# Mutating a minibinder against a Paenibacillus DNA-binding protein

The target is a DNA-binding protein from Paenibacillus, possibly a single domain of it.

Target sequence: MSTELDTYTEENQVNNSTYIDEMVKALEAYPPLLDVKHIMEILMVGENVAYQEMKSGKFPVMKVGKLMRVAKPFFAKYIIESSCGTE

Starting binder: SDKVDEFLKAVIEENPEKIKKIAEEAAKKRDEFEKFKKEVEREMKKRDLSKFSRMMAEAILAYAEELLAAAEEEDSD

Predicted structure:
Amino acid sequence: MSTELDTYTEENQVNNSTYIDEMVKALEAYPPLLDVKHIMEILMVGENVAYQEMKSGKFPVMKVGKLMRVAKPFFAKYIIESSCGTE
Amino acid sequence: SDKVDEFLKAVIEENPEKIKKIAEEAAKKRDEFEKFKKEVEREMKKRDLSKFSRMMAEAILAYAEELLAAAEEEDSD
Repeated sequence: MSTELDTYTEENQVNNSTYIDEMVKALEAYPPLLDVKHIMEILMVGENVAYQEMKSGKFPVMKVGKLMRVAKPFFAKYIIESSCGTE
Repeated sequence: SDKVDEFLKAVIEENPEKIKKIAEEAAKKRDEFEKFKKEVEREMKKRDLSKFSRMMAEAILAYAEELLAAAEEEDSD
């Protein structure tokens, strides 16, 4: 019976799992189409930085007039790549 | 329909330019958009699409609806 080491020393679970779970949960709360305010909240950055990110070409952006939108799957892909690969 | 197939193909290809074009075409008239949306949802239930593709389709339908709403607001006068 592996109730000790496999299950849940709180120390082992503190690494990135809580942070990742919070990121996934935050994205679940957002609509399928994200705006700059969503980007600000998800990336935890100010408005100028969020605009810079959306204009950077790091993920596809669609426009409604002057307003910028990003499909949540494209943005989620960007976040996952940033979190897993170079962070 | 052929329009729905084209839409889902563009979603699977993850091609932003095709996605924008299809959303703009779908956002011409409210009644036609609502019919298109229902057809897309029905077709997605029949096909074995990934979670990524399903979420993409939902995002693009939302984008098309925003385009339509913006156009309706400009024509309200």

Every complex here is modeled, and every binding outcome is predicted from those models rather than measured.

## 1. L67A

L67A is disfavored by the calculation, so the starting design remains the current lead. L67, on the binder's fourth helix, rests against V64 in a target strand. Alanine hardly reaches that valine, so the cost probably reflects lost hydrophobic contact.

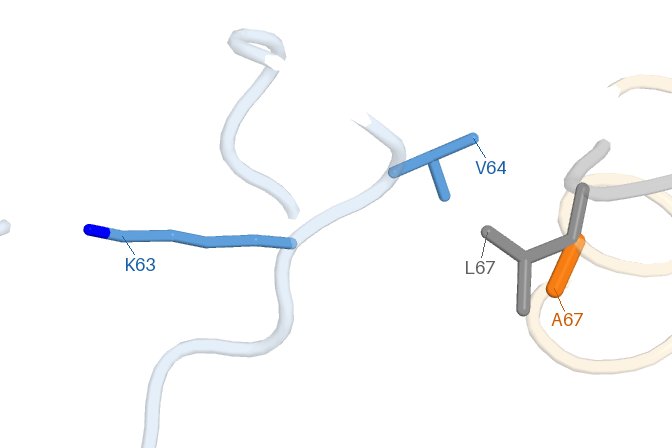
L67A beside target K63 and V64, with the old side chain gray, the new one orange and target residues blue. These views use one predicted model apiece and draw its polar contacts as dashes; some don't hold up in repeat predictions, and the text doesn't count them.

## 2. M56I

With M56I, the design is expected to be a stronger binder and becomes the current lead. Both side chains lie against P73 and F74 in a target helix, so the contacts don't explain the gain. Branched, less flexible isoleucine may fit this nonpolar surface more snugly.

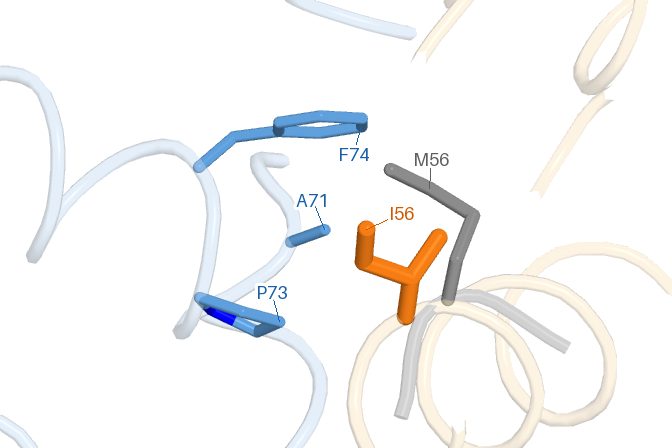
M56I with target A71, P73 and F74.

## 3. L67E

L67E is expected to give a weaker binder and is dropped. Glutamate loses leucine's contact with target V64, and binder Y63 loses its hydrogen bond to the backbone of target K63. Like alanine, a charged side chain seems a poor way to cover valine.

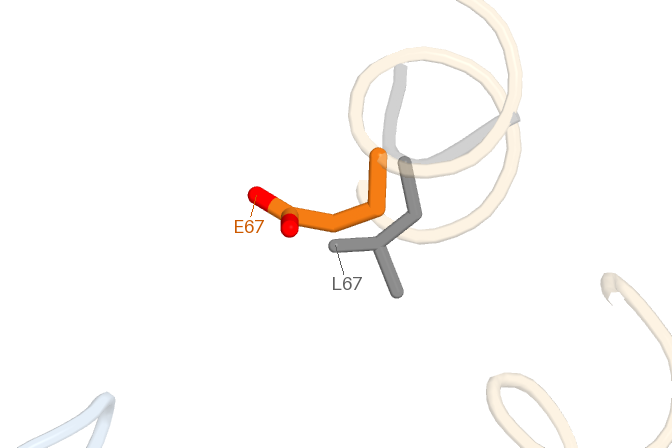
L67E, with the old binder laid onto the new pose and no target residue near enough to draw.

## 4. I19L/F52V

The calculation favors I19L/F52V, and both mutations enter the current lead. On the second helix, leucine settles against target F74, which isoleucine was only grazing. Meanwhile, valine gives up phenylalanine's contacts with target I20 and K77 and just brushes P73. Better coverage of F74 is a plausible cause, but neither mutation is tested alone.

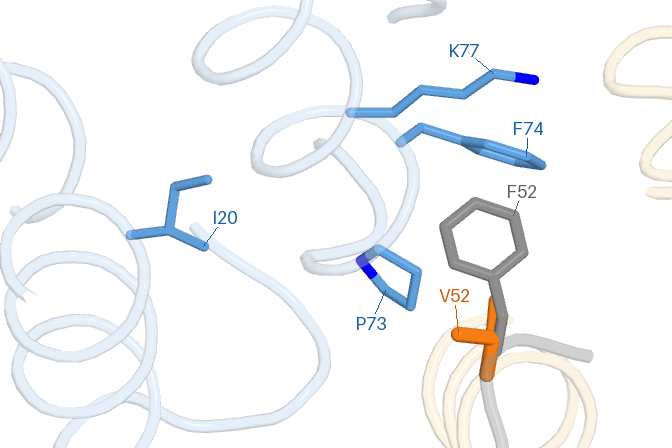
F52V with target I20, P73, F74 and K77.

## 5. A59T

A59T is strongly disfavored by the calculation. Alanine nestles against target loop residues P32 and A71. Threonine keeps both and adds L33, but its binder neighbors suffer: E58 leaves target P32, and I60 leaves target M62. The site appears too tight for a larger side chain.

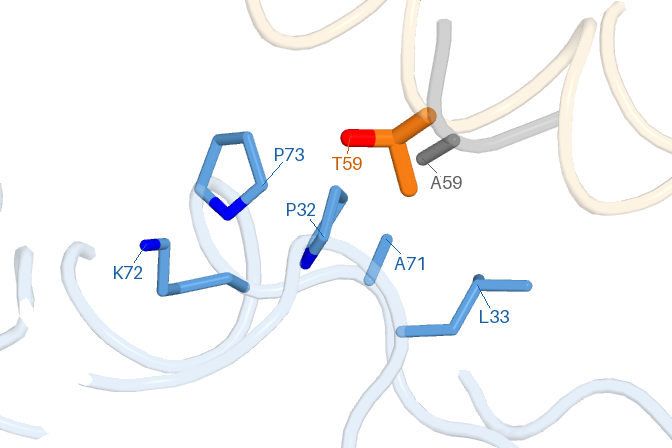
A59T with target P32, L33, A71, K72 and P73.

## 6. P16R/E58A

P16R/E58A is expected to be a much weaker binder. In the current lead, binder P16 meets target P60 and F74, while E58 leans on target P32. The variant cannot be placed reliably on the target, so its contacts are unknown and either mutation could be responsible.

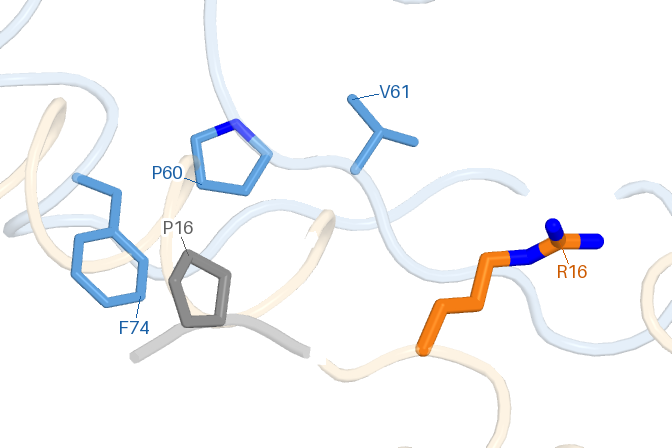
P16R near target P60, V61 and F74, with the variant laid onto the earlier pose.

## 7. V11A/V52F/Y63F

V11A/V52F/Y63F leaves the prediction essentially unchanged and is not kept. Position 11 has no lasting target contact before or after. Restored F52 regains target I20, P73 and K77, while F63 keeps tyrosine's nonpolar contacts but cannot hydrogen-bond to the target K63 backbone. These effects could be small, or could cancel.

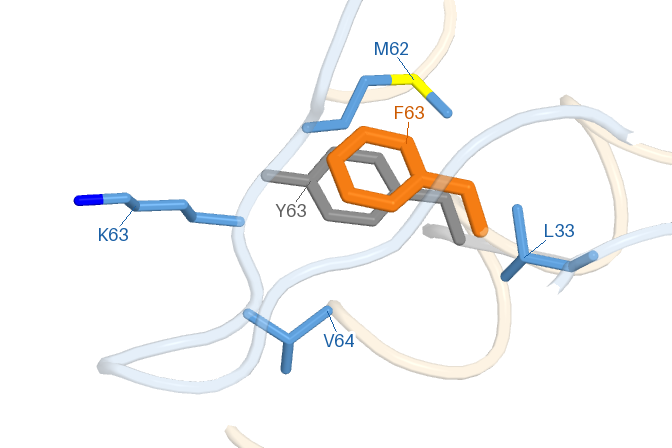
Y63F with target L33, M62, K63 and V64.

## 8. Y63F

Y63F alone is neither favored nor disfavored, and the current lead keeps tyrosine. The ring still covers target L33, M62, K63 and V64, and now reaches R69. The backbone hydrogen bond goes, as does binder E14's salt bridge to target K77. The ring therefore seems to matter more than its hydroxyl.

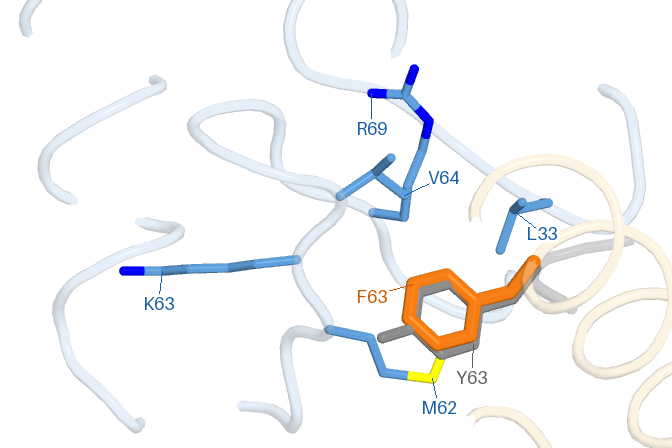
Y63F with target L33, M62, K63, V64 and R69.

## 9. V52F/I60Y/Y63W

V52F/I60Y/Y63W is favored by the calculation and becomes the current lead. F52 reaches target I20, V24 and P73. Y60 extends isoleucine's contact with target M62 to include A71 and F74. W63 gives up target V64 but retains L33, M62 and K63, including the backbone hydrogen bond. The larger aromatics plausibly bury more nonpolar surface, though none can be credited individually.

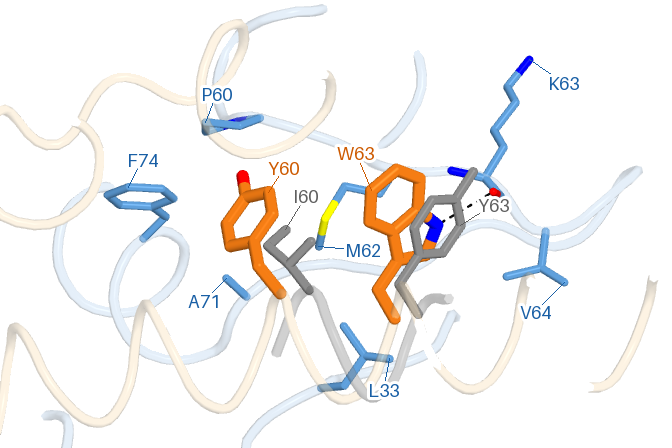
Y63W and I60Y with target L33, P60, M62, K63, V64, A71 and F74.

## 10. K20L/Y60R

For K20L/Y60R, the expectation is a far weaker binder. Binder K20 and Y60 both touch target M62 in the current lead, and the variant yields no trustworthy pose. Arginine's charge may clash with the nonpolar patch that tyrosine covers, but K20L could also contribute.

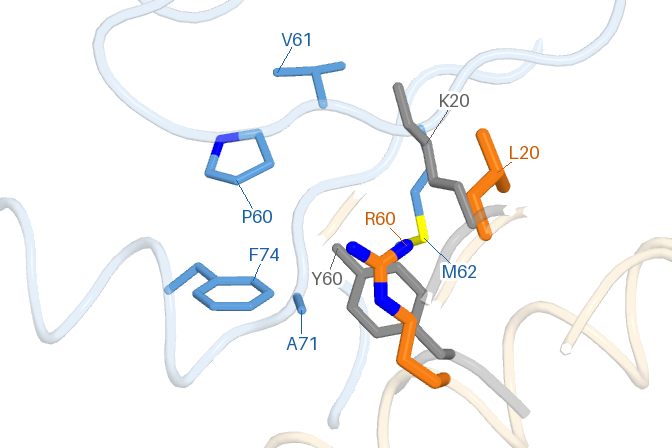
Y60R and K20L with target P60, V61, M62, A71 and F74.

## 11. W63Q/E66Q

The calculation heavily disfavors W63Q/E66Q. Q63 still touches target L33 and M62 but loses K63 and its backbone hydrogen bond. Neutral Q66 forms only a hydrogen bond with target R69, where glutamate made a salt bridge. Losing the ring, the charge pair or both could explain the drop.

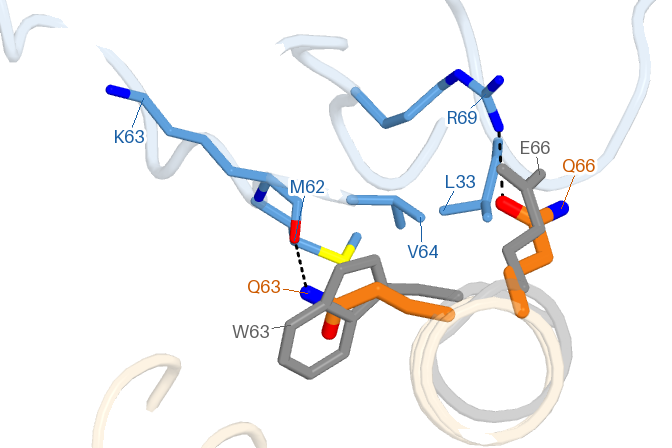
W63Q and E66Q with target L33, M62, K63, V64 and R69.

## 12. I56P/A59T/E66L

I56P/A59T/E66L is expected to bind much more weakly, and its placement is uncertain. Proline may distort the helix where I56 meets target P73 and F74, and leucine cannot pair with target R69's charge. A59T is already costly alone, so little can be concluded about the other two.

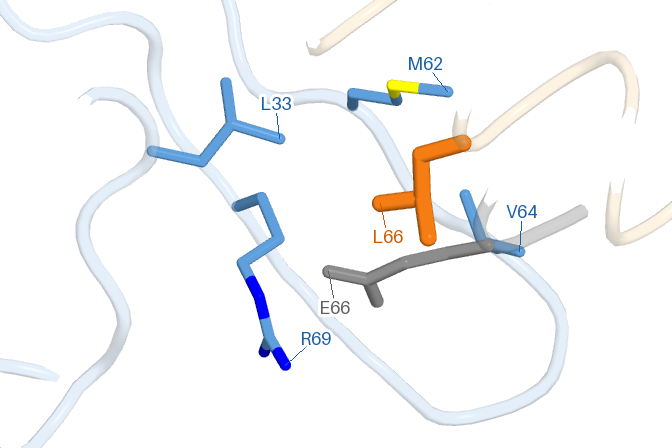
E66L with target L33, M62, V64 and R69.

## 13. M55F/A62F/W63Q

M55F/A62F/W63Q is sharply disfavored. F55 keeps methionine's contacts with target V24 and P73 but loses K72, while F62 adds target P32 to alanine's contact with L33. Q63 again loses target K63, and binder E66 and L67 both leave target V64. New rings elsewhere do not appear to replace the one at 63, and may themselves crowd the interface.

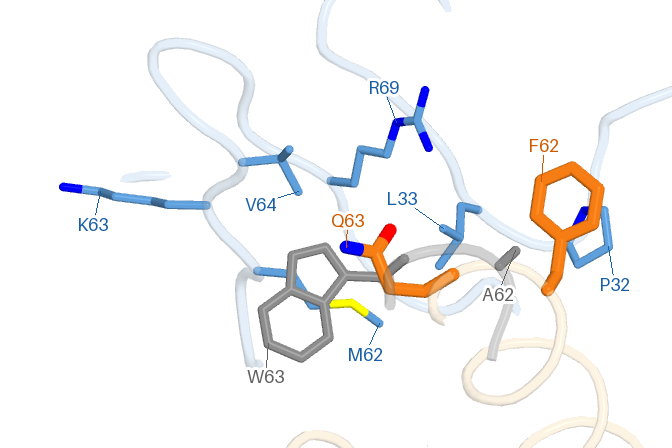
W63Q and A62F with target P32, L33, M62, K63, V64 and R69.

## 14. L19G/M55Y

L19G/M55Y gives what is expected to be a far weaker binder, with no dependable model of the complex. Glycine removes the side chain that covered target F74 and tends to loosen helices. Tyrosine may fit poorly where flexible methionine lay along target V24, K72 and P73.

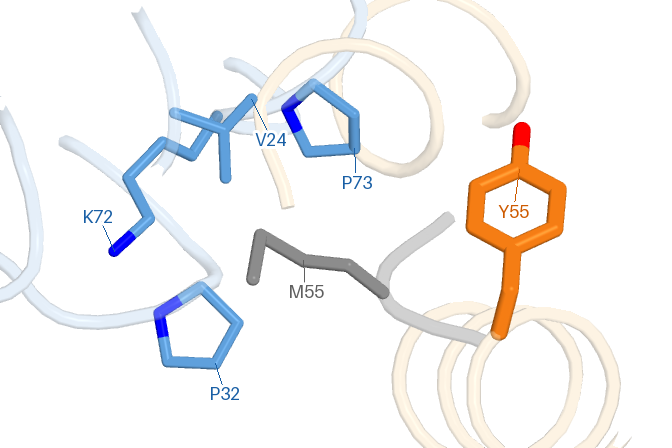
M55Y near target V24, P32, K72 and P73, with the variant laid onto the earlier pose.

## 15. E58W/A59Y/Y60V

E58W/A59Y/Y60V is strongly disfavored by the calculation, which settles on no convincing pose. Two bulky rings replace binder residues that touched target P32, while valine is probably too short to span target M62, A71 and F74 as tyrosine did. Their separate effects cannot be untangled.

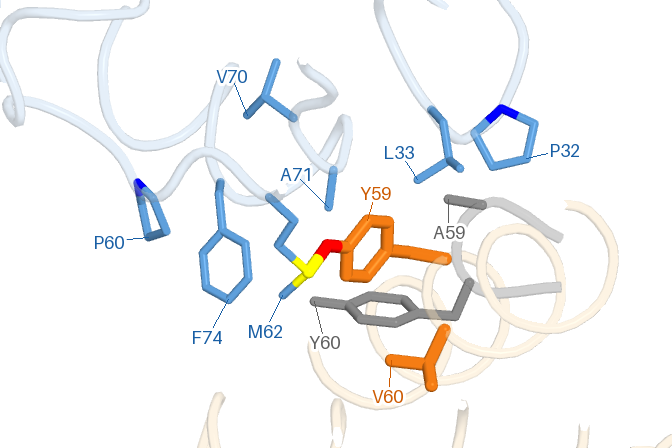
A59Y and Y60V with target P32, L33, P60, M62, V70, A71 and F74.

## 16. P16F

With P16F, a much weaker binder is expected. Phenylalanine keeps proline's contact with target P60 and adds F74. However, binder Y60 loses target A71, and W63 loses its backbone hydrogen bond. Compact, rigid proline may help seat the second helix so that the rest of the interface lines up.

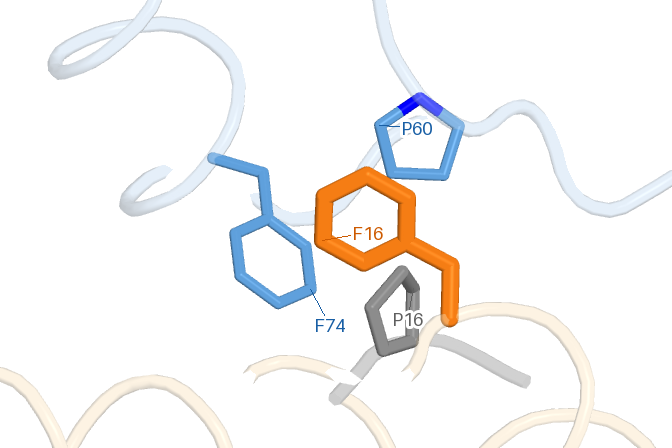
P16F with target P60 and F74.

## 17. P16E/I56K/W63Y

The calculation disfavors P16E/I56K/W63Y by a wide margin. E16 touches target P60 and F74, and K56 retains P73 and F74, placing charges against nonpolar surface. Y63 keeps the backbone hydrogen bond and reaches target V64. Since tyrosine served in earlier leads, the new charges and lost proline are likelier causes.

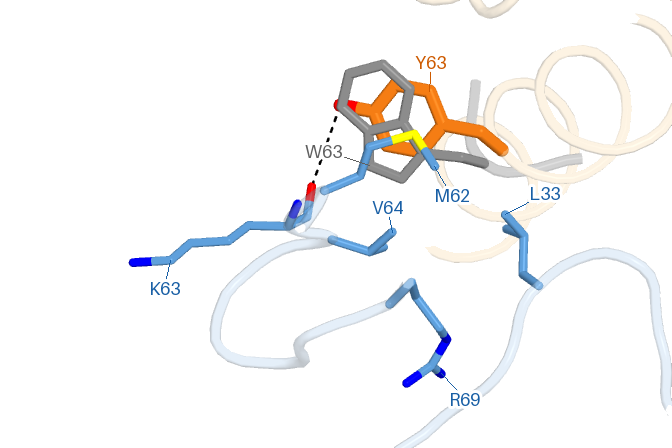
W63Y with target L33, M62, K63, V64 and R69.

## 18. E14S/A59Y

E14S/A59Y is expected to be a far weaker binder, and its position on the target is unresolved. Serine cannot reproduce the salt bridge from the binder's loop residue E14 to target K77, and may miss F74 too. Tyrosine again brings bulk to the seemingly tight site beside target P32 and A71.

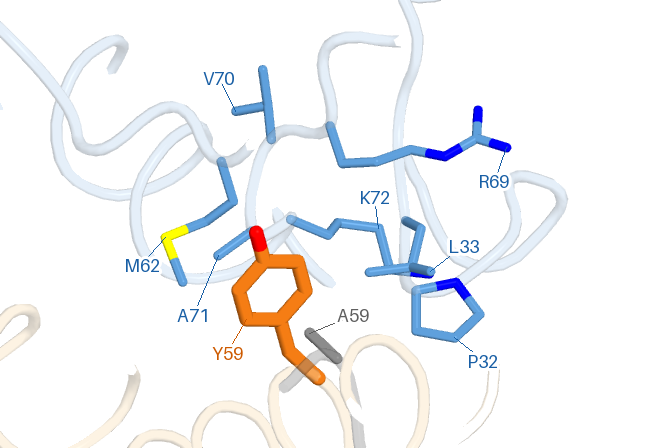
A59Y with target P32, L33, M62, R69, V70, A71 and K72.

## 19. A59Y/A70V

A59Y/A70V is heavily disfavored by the calculation. Y59 leaves target P32, keeps A71 and reaches L33, M62 and V70, while binder Y60 loses target A71 and W63 loses L33. Binder position 70 only skims target V64 before and after, so crowding by tyrosine is the more likely explanation.

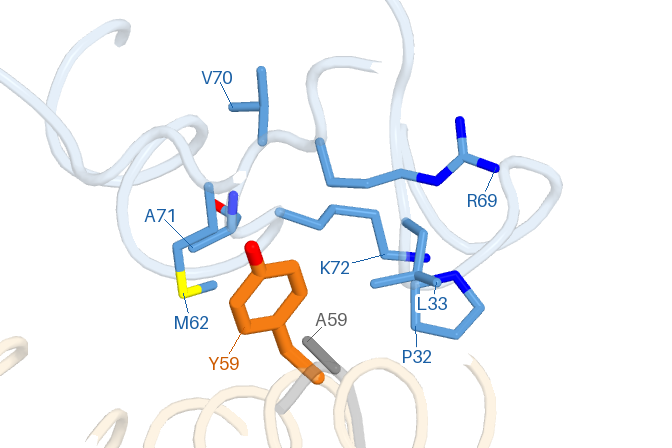
A59Y with target P32, L33, M62, R69, V70, A71 and K72.

## The best design and what this target wants

The best design is variant 9, which carries I19L/M56I/I60Y/Y63W, with position 52 back to phenylalanine. It is expected to be a far stronger binder than the starting design, and its interface is modeled with confidence.

Final binder: SDKVDEFLKAVIEENPEKLKKIAEEAAKKRDEFEKFKKEVEREMKKRDLSKFSRMIAEAYLAWAEELLAAAEEEDSD

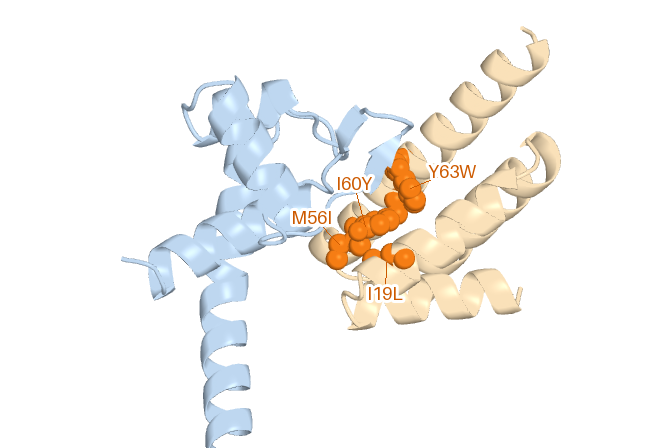
The final complex, with the target pale blue, the binder pale orange and side chains that differ from the start as orange spheres.

The predictions favor a largely nonpolar face on the binder's fourth helix, supported by the second. They favor isoleucine at 56 against target P73 and F74, and leucine at 67 against target V64. Binder L19, Y60 and W63 cover the surface from target F74 across M62 to L33, although their gains appear only in combinations. Position 63 seems to need an aromatic ring more than a hydrogen bond, while 52 accommodates valine or phenylalanine.

The calculation also favors keeping alanine at binder position 59, beside target P32 and A71, and proline at 16, beside target P60. Binder M55, A62 and the acidic E14 and E66, which pair with target K77 and R69, are reasonable to retain, though none is mutated alone.

The predictions argue against bulk at 59, replacing P16, shortening L67, and putting charges on the nonpolar patches. An added contact appears to help little when it costs neighboring residues theirs.